# Reading a nanobody interface on a MoaF-like protein

Target sequence: MKKVIFIIMILTTIISCKNQNESKDELTEMEKGRPKETVSLSGKSFEYNYGDYVYEVNFKSETTLHWKCVKGNEKGREADETYSKQKLNNYTLFISWVEEDGLGVSQVINLKNNTVNTFLKIGKEIIPIAGTIHELQKLDE

Starting nanobody: EVQLVESGGGLVQAGESLRLSCAASGSVDHLLRMGWYRQPPGKQREGVAAINFIDMTRYAESVKGRFAISKANAKNTVYLQMNSLRPEDTAVYYCKVWHGNEDYWGQGTQVTVSS

Modelled complex:
């Protein structure tokens, strides 16, 4: 998969050299306010690790995802969801969906520091959970 | 549509134990919150214990340390283990589940604790 993370050009008035070639192959921080490049989740899978519960989440498109519980009391459960997304910055997304059983899910994922912070909503009950998020390498078949 | 069937009630002596079961059936594949309520004679219905789908539990103060809620996801069943029963635990016990933005109630099972 070609995922080109743009090298942030650090503009310094002191250095006349072109620094865009000296960065690592991947850009670890997206430049704030650059409208040309947008982090896309589509086609990627992630591990959400909340500790006692672990999920694999495949973002099938810009509006659909599939999740599967791989650790915890609901291990083996999975479903497709239609989600809504707000881009907070080039590495932070605010994502929300409601599951068929009425569970509300709202989460902020930060791909720079690999965190996920989620509110689960069960009627009037709101449950905060937090964990880490890591992209999974898709196995070729 | 969810249907709930409670079982396990009965007459016991103070200090004894009972285990209540509530089996959910119908259009259910996953229950997010399940709980037990009770209505003592001549009193209002009150909450006893609750468990959600990530196993967080809550108990009424009057039953903490004596009662334990648990569930079996494969059976869509919630349990209430009631230990060290007292005459004031005498009530009709109701199962409640929350699913699809609606509450569903069981028919109730009588628990009577004699001194």
């Amino acid at each position: 998969m070609k995922k080109v993370i743009f090298i942030i050009m650090i503009l310094t008035t002191i250095i006349s050299c072109k620094n865009q070639n000296e960065s690592k192959d991947e850009l670890t921080e997206m430049e704030k306010g650059r409208p040309k490049e947008t982090v896309s989740l589509s086609g990627k899978s992630f591990e959400y690790n909340y500790g006692d519960y672990v999920y694999e989440v495949n973002f099938k498109s810009e509006t659909t995802l599939h999740w599967k519980c791989v650790k915890g009391n609901e291990k083996g459960r999975e479903a497709d969801e239609t989600y809504s997304k707000q881009k907070l910055n080039n590495y932070t997304l605010f994502i929300s969906w409601v599951e068929e059983d009425g569970l509300g899910v709202s989460q902020v994922i930060n791909l720079k520091n690999n965190t996920v912070n989620t509110f689960l909503k069960i009627g009037k009950e709101i449950i905060p959970i937090a964990g880490t998020i890591h992209e999974l390498q898709k196995l070729d078949e | 549509e969810v249907q709930l069937v409670e079982s396990g009630g009965g007459l016991v002596q103070a200090g004894e134990s009972l285990r209540l079961s509530c089996a959910a059936s119908g259009s259910v594949d996953h229950l997010l919150r399940m709980g037990w309520y009770r209505q003592p004679p001549g009193k209002q219905r009150e909450g006893v214990a609750a468990i959600n789908f990530i196993d967080m539990t809550r108990y009424a103060e009057s039953v903490k340390g004596r009662f334990a809620i648990s569930k079996a996801n494969a059976k869509n069943t919630v349990y209430l283990q009631m230990n060290s029963l007292r005459p004031e635990d005498t009530a009709v016990y109701y199962c409640k589940v929350w699913h699809g933005n609606e509450d569903y109630w069981g028919q109730g099972t009588q628990v009577t604790v004699s001194s």

The target was a MoaF-like domain-containing protein from Bacteroidota, possibly one domain of a longer chain. Residues are numbered sequentially along each chain, with no antibody numbering scheme. Every structure here was a prediction, and every verdict on binding was computed from those structures rather than measured.

The site spanned strands and loops of the target. Leu103, Leu120, Ile122 and Ile127 offered a hydrophobic surface, with Tyr53 and Asn73 nearby, while Glu74, Glu99, Asp101, Glu125 and Arg77 supplied charges. The nanobody reached it with all three binding loops, CDR1, CDR2 and CDR3. Each candidate was built on the current lead and compared with it, beginning with the starting nanobody.

## CDR2 and the neighbouring loops

The replacement M56Y, in CDR2, was predicted to destabilize the complex greatly. The binder's Met56 had rested against target Ile127, whereas the tyrosine candidate could not be placed reliably. A rigid ring may have fitted poorly where a flexible chain had been able to adapt.

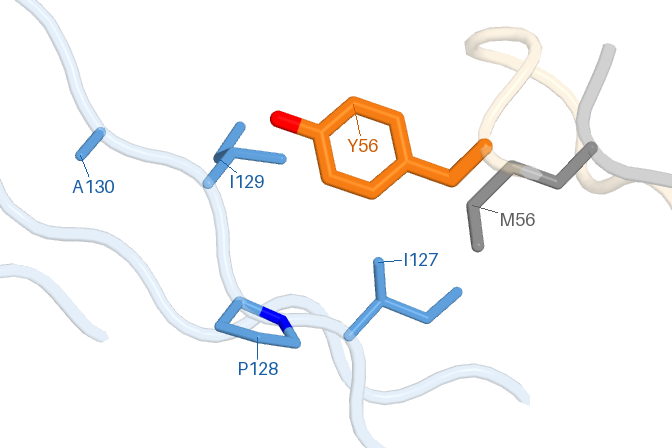
M56Y beside target Ile127, Pro128 and Ile129, with the old side chain gray, the new one orange and target residues blue. In every panel, a dashed line is a polar contact in that particular model; the text goes by what most predictions agree on, which may be fewer bonds.

I54P, in the same loop, gave a far poorer predicted binder. Ile54 had leaned on the target's Tyr53, and with proline the binding arrangement became uncertain. Proline restricts the backbone and removes its amide hydrogen, either of which could have disturbed CDR2.

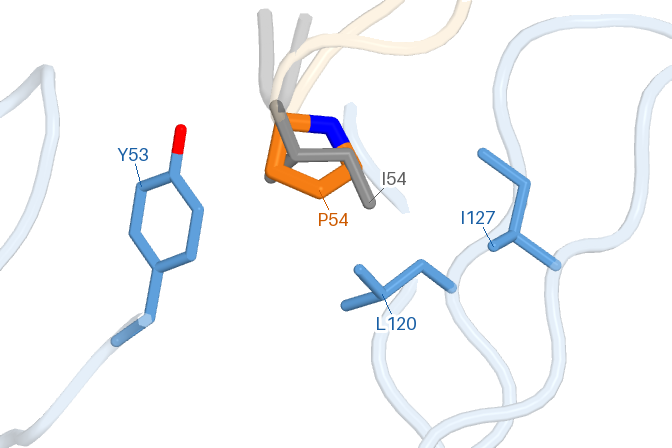
I54P laid onto the earlier design's pose, near target Tyr53, Leu120 and Ile127.

In CDR1, R33M left predicted binding essentially unchanged. Arg33 had formed a salt bridge with target Glu125 and had both packed against Ile122 and hydrogen-bonded to its backbone. Methionine kept only the packing, which suggested that the polar contacts added little on balance. The lead kept its arginine.

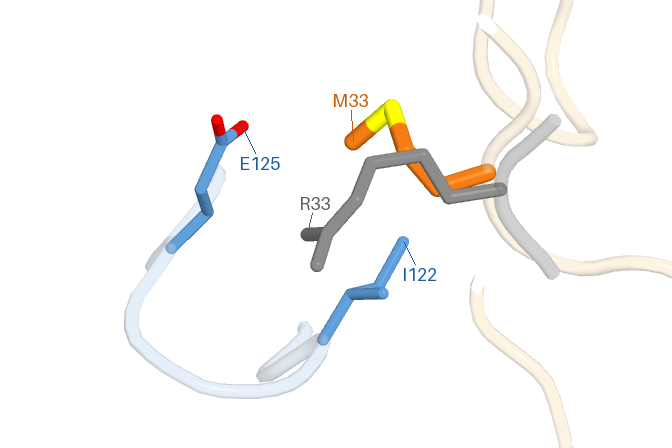
R33M with target Ile122 and Glu125.

A candidate combining F53M in CDR2 with H99K in CDR3 was predicted to bind much more weakly, and no dependable complex emerged. The binder's Phe53 had been seated among target Glu74, Leu103, Leu120 and Ile122, while its His99 had only grazed target Asp101. Losing the ring seemed the likelier cause, though the pair could not establish that.

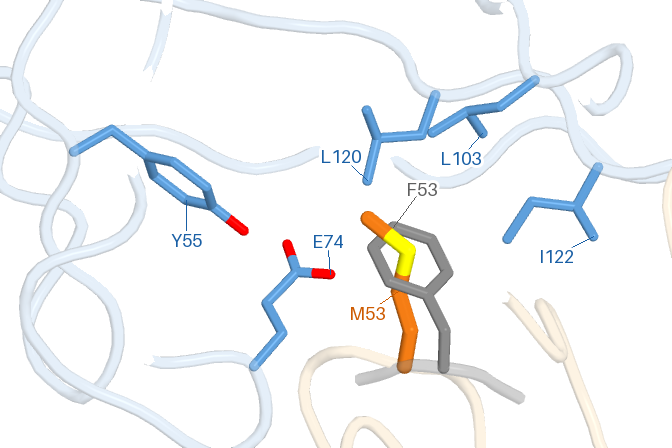
F53M among target Tyr55, Glu74, Leu103, Leu120 and Ile122.

## The hydrophobic patch

The predicted effect of L32G, in CDR1, was negative. Leu32 had lain against target Asp101, Leu103 and Ile122. With glycine the nanobody adopted a different pose, in which this position merely brushed Asn73 and Glu74. The leucine side chain probably helped hold the binder in register on the patch.

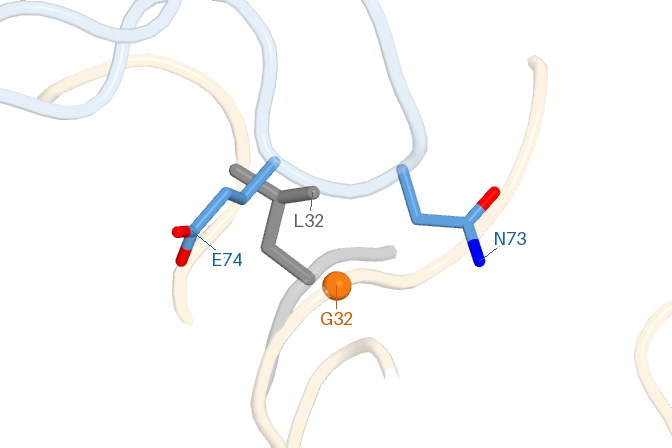
L32G near target Asn73 and Glu74, with the old binder laid onto the new pose.

Together, the CDR2 replacements N52F and F53L were predicted to weaken binding. Phe52 packed against target Ile122, Glu125 and Ile127, which asparagine had hardly reached. Leu53 stayed against Glu74 and made a backbone hydrogen bond to Asn73, but gave up Leu103, Leu120 and Ile122. The binder's His30 also lost its hydrogen bond to Glu74. The new packing apparently did not cover these losses.

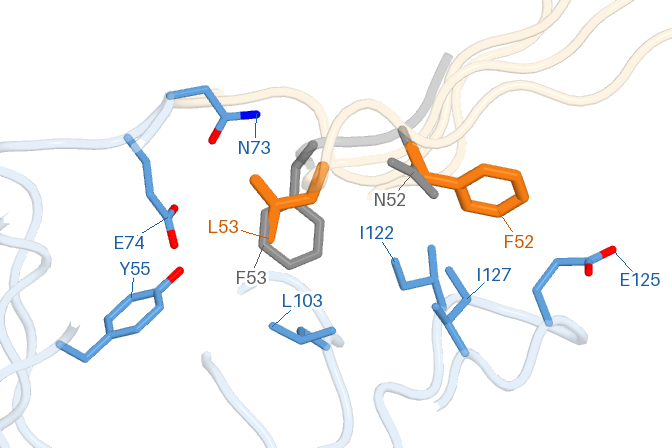
N52F and F53L with target Asn73, Glu74, Leu103, Ile122, Glu125 and Ile127.

On its own, F53L made a far poorer predicted binder, with no trustworthy placement on the target. Leucine is hydrophobic, but it lacks the reach and flat face with which phenylalanine had spanned target Glu74, Leu103, Leu120 and Ile122. The milder loss in the preceding candidate hinted that Phe52 had partly compensated.

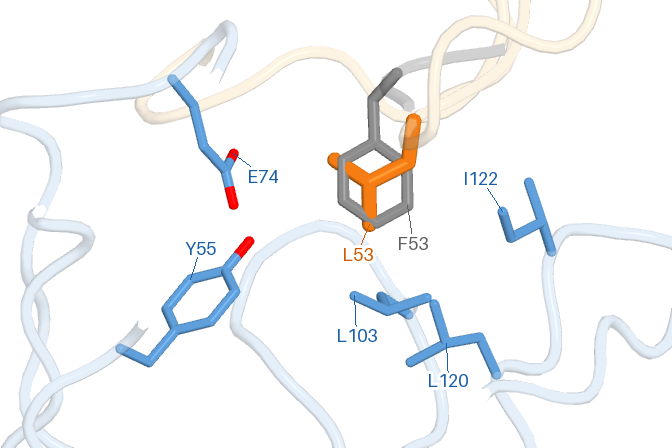
F53L among target Tyr55, Glu74, Leu103, Leu120 and Ile122.

## Around Tyr53, Ile122 and Glu125 of the target

The candidate carrying I54L in CDR2 and G100A in CDR3 was predicted to bind more tightly, and it became the current lead. Leu54 preserved the packing on target Tyr53 and added a hydrogen bond to it through its own backbone. Ala100 kept glycine's backbone-to-backbone hydrogen bond with target Asp101. Moving the side-chain branch away from the backbone may have let CDR2 settle, and alanine may have stiffened CDR3, but neither replacement was tested alone.

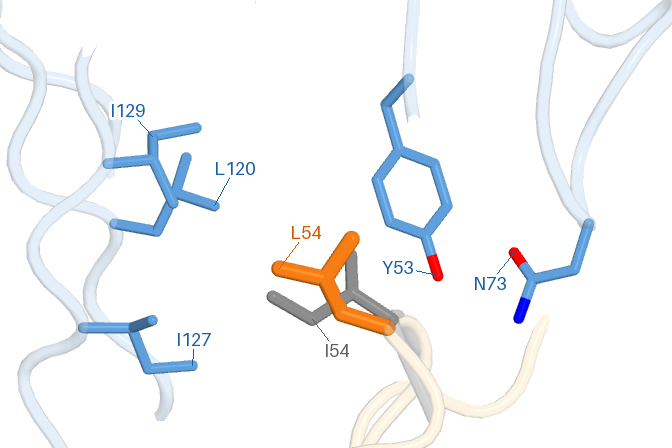
I54L with target Tyr53, Asn73, Leu120, Ile127 and Ile129.

R33N was predicted to destabilize the complex severely. In the current lead, Arg33 had paired with target Glu125, and with asparagine the docking became unreliable. Lost charge alone was an unlikely explanation, because methionine had been tolerated. A short polar side chain probably could neither reach Glu125 nor lie comfortably against Ile122.

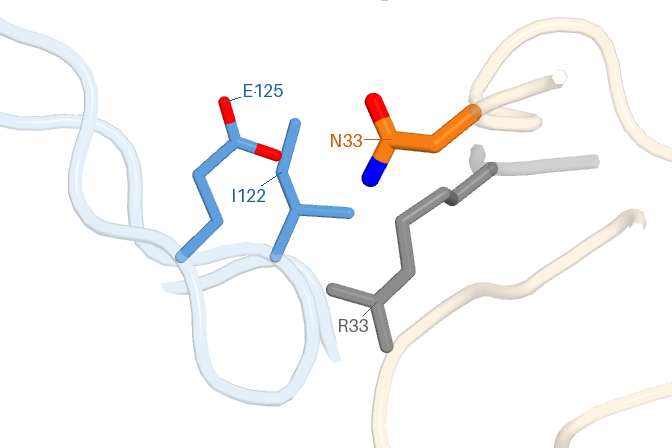
R33N beside target Ile122 and Glu125.

Pairing R33K with the CDR3 replacement W98V had a neutral predicted effect, and neither was retained. Lysine maintained the salt bridge to target Glu125 and packed on Ile122. Valine also touched Ile122 but lost tryptophan's contacts with Gly102 and Gly123, while the binder's Asn101 came to rest on Gly102. The large ring thus looked dispensable, at least in this combination.

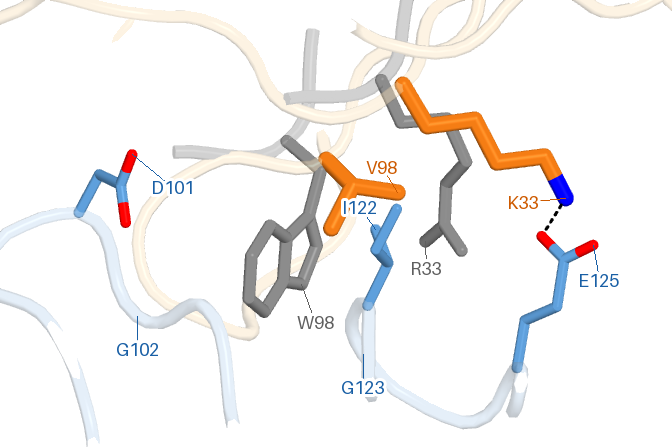
R33K and W98V with target Asp101, Gly102, Ile122, Gly123 and Glu125.

With F53W, the nanobody was predicted to bind far more weakly. Phe53 had filled the space among target Glu74, Leu103, Leu120 and Ile122, with its backbone hydrogen-bonded to Asn73. Tryptophan yielded no convincing complex. Since the smaller leucine had also fared badly, this spot appeared to select for size and shape as well as hydrophobicity.

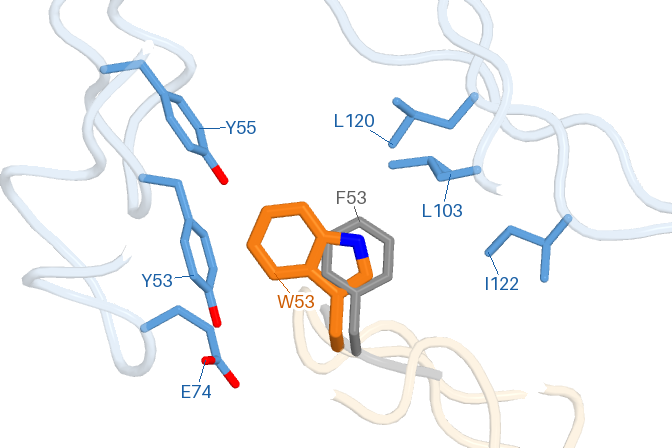
F53W among target Tyr53, Tyr55, Glu74, Leu103, Leu120 and Ile122.

R33L was neither a better nor a poorer predicted binder, so arginine stayed. Leucine traded the salt bridge for packing against target Ile122 and Glu125. Arginine, lysine, methionine and leucine all offer a substantial nonpolar stretch, which may be what asparagine had lacked.

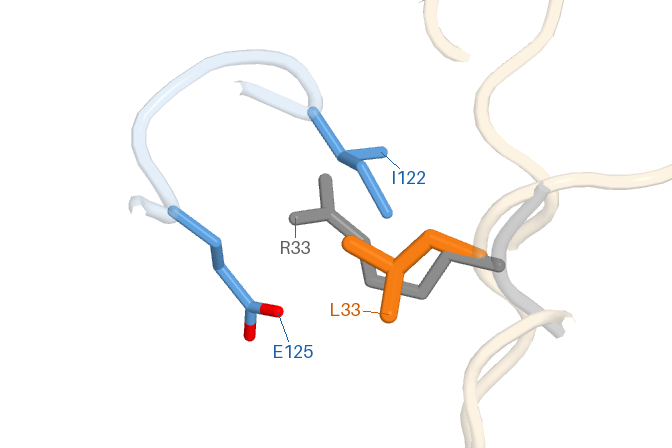
R33L next to target Ile122 and Glu125.

The combination of L32T, L54Y and D55E had a strongly negative predicted effect and left the binder's position unresolved. It altered Leu32's packing on target Asp101, Leu103 and Ile122, Leu54's fit against Tyr53, and Asp55's hydrogen bond to Asn73. A smaller polar residue, a bulkier ring or a longer acid could each have been responsible.

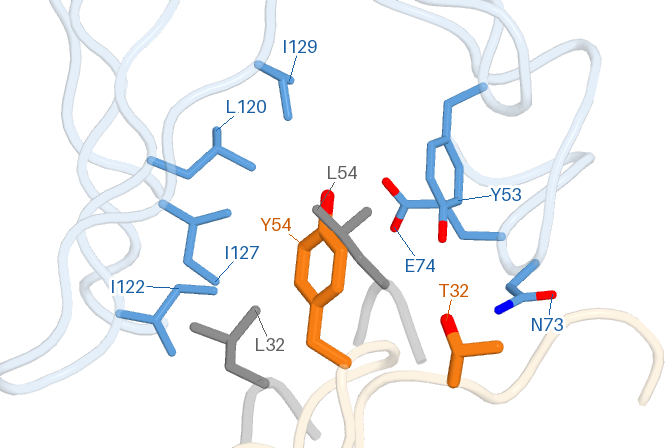
L32T and L54Y with target Tyr53, Asn73, Glu74, Leu120, Ile122 and Ile127.

## CDR1 and the charged residues

H30R was predicted to stabilize the complex, and this candidate took over as the current lead. His30 had packed against and hydrogen-bonded to target Arg77. Arginine kept the packing and formed salt bridges with target Glu74, Glu99 and Asp101. The binder's neighbouring Asp29 gained a salt bridge and a backbone hydrogen bond to Arg77. These attractions evidently outweighed the like charges now close together, Arg30 near target Arg77 and Asp29 near target Glu100.

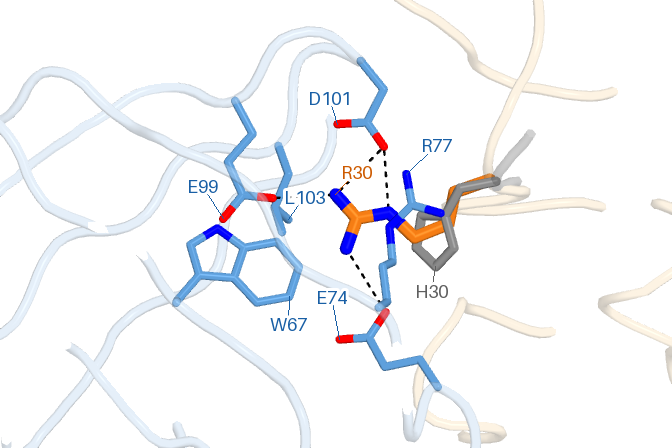
H30R among target Trp67, Glu74, Arg77, Glu99, Asp101 and Leu103.

Introducing D29Y, L54T and D55N together produced a much poorer predicted binder, whose pose could not be trusted. Tyrosine removed the charge that had paired with target Arg77, threonine offered less nonpolar surface to Tyr53, and asparagine neutralized the residue bonded to Asn73. Their separate contributions remained unknown.

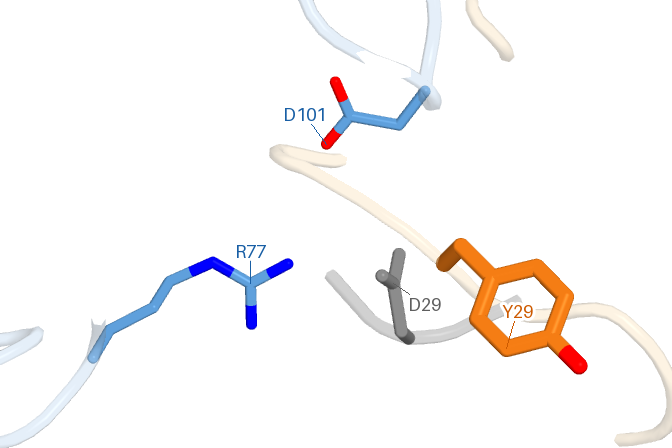
D29Y laid onto the earlier design's pose, near target Arg77 and Asp101.

The candidate with D29T, L54F and A100G was predicted to bind more weakly. Thr29 lost aspartate's bonds to target Arg77, while Gly100 retained the backbone bond to Asp101. Phe54 extended its packing from Tyr53 to Leu120 and Ile127, but the binder's Phe53 lost Leu103, Leu120 and Ile122 and leaned on Asn73. The new ring may have crowded out its neighbour, although no single replacement was isolated. Added contacts, including a hydrogen bond from binder Asn52 to target Glu125, did not make up the difference.

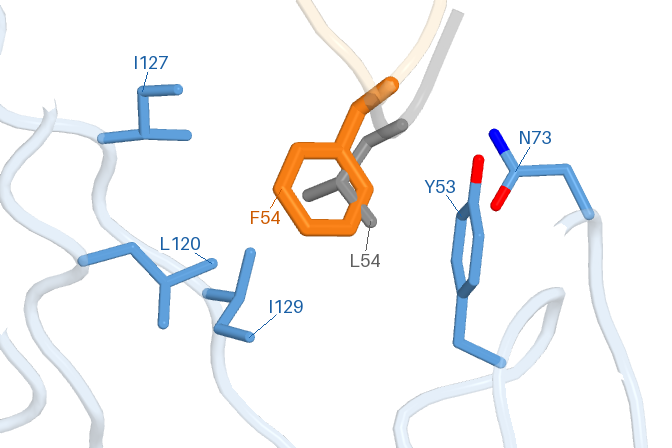
L54F with target Tyr53, Asn73, Leu120, Ile127 and Ile129.

For L32N, the predicted effect was strongly negative. Asparagine made no lasting contact where leucine had covered target Asp101, Leu103 and Ile122. The binder's Leu31 took up contact with Leu103 and Ile122, and Asp29 lost its bonds to Arg77, suggesting that CDR1 had rearranged. Like glycine, asparagine seemed unable to supply the nonpolar bulk this position needed.

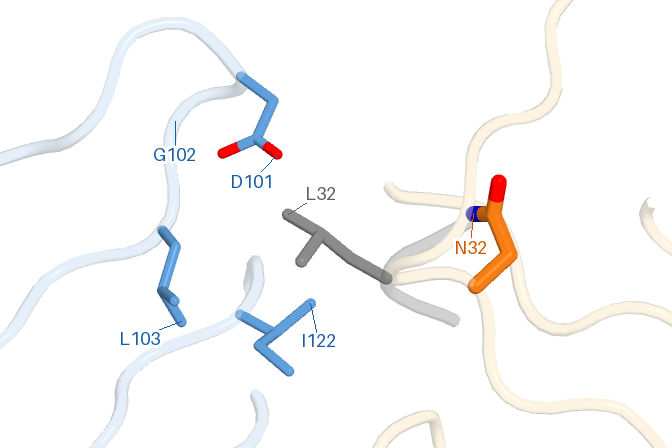
L32N near target Asp101, Gly102, Leu103 and Ile122.

## CDR2 and CDR3 on either side of the patch

N52F, A100Q and N101E together gave a better predicted binder, which became the current lead. Phe52 again packed on target Ile122, Glu125 and Ile127, this time with Phe53 still in place. Gln100 lay against target Asp101 without alanine's backbone hydrogen bond, and the binder's Glu101 touched Gly102, where asparagine had had no consistent partner. Asp29 lost its backbone bond to target Arg77 but no longer sat close to Glu100, and the binder's framework Asn73 lost a bond to the backbone of target Asn73. Broader hydrophobic coverage was a plausible source of the gain, but the credit belonged to the whole set.

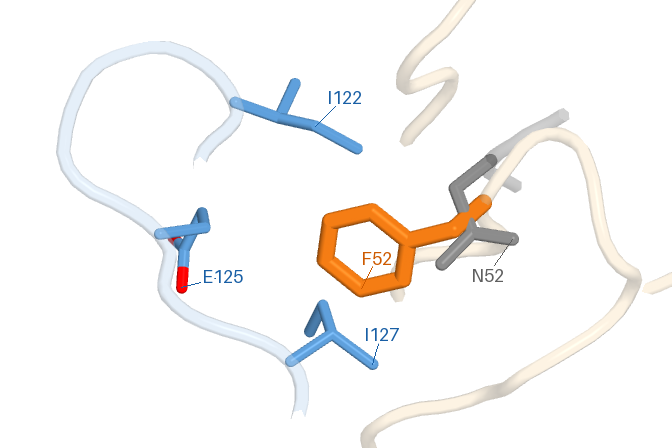
N52F against target Ile122, Glu125 and Ile127.

## The resulting nanobody

That candidate was the best overall. It differed from the start by H30R, N52F, I54L, G100Q and N101E, had a confidently modelled interface, and was predicted to bind far more tightly than the starting nanobody.

Final sequence: EVQLVESGGGLVQAGESLRLSCAASGSVDRLLRMGWYRQPPGKQREGVAAIFFLDMTRYAESVKGRFAISKANAKNTVYLQMNSLRPEDTAVYYCKVWHQEEDYWGQGTQVTVSS

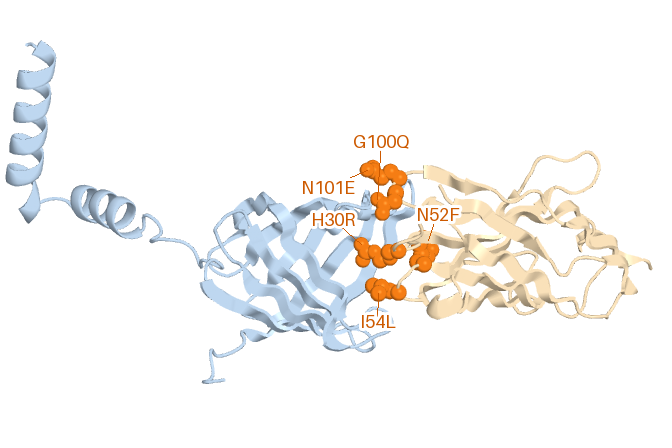
The whole final complex, with the target pale blue, the binder pale orange and side chains that differ from the start as orange spheres.

## What this target wants from a binder

The predictions favored a closely fitted hydrophobic centre, with the binder's Leu32 and Phe53 covering target Leu103 and Ile122 and the ring also reaching Leu120. Around it they favored a flexible methionine at binder position 56 against Ile127 and, as parts of combined changes, leucine at 54 against Tyr53 and phenylalanine at 52 across Ile122 and Ile127.

Among the charged positions, the clearest preference was for arginine at binder position 30, reaching target Glu74, Glu99 and Asp101. Asp29 and Asp55 supplied polar links to target Arg77 and Asn73, though neither was tested alone. Position 33 accepted long basic or hydrophobic side chains, and CDR3 tolerated several changes made in combination.

The predictions disfavored glycine or asparagine at binder position 32, asparagine at 33, a smaller or larger substitute for Phe53, proline at 54 and tyrosine at 56. New packing paid off in these models only when the contacts of Leu32 and Phe53 were preserved.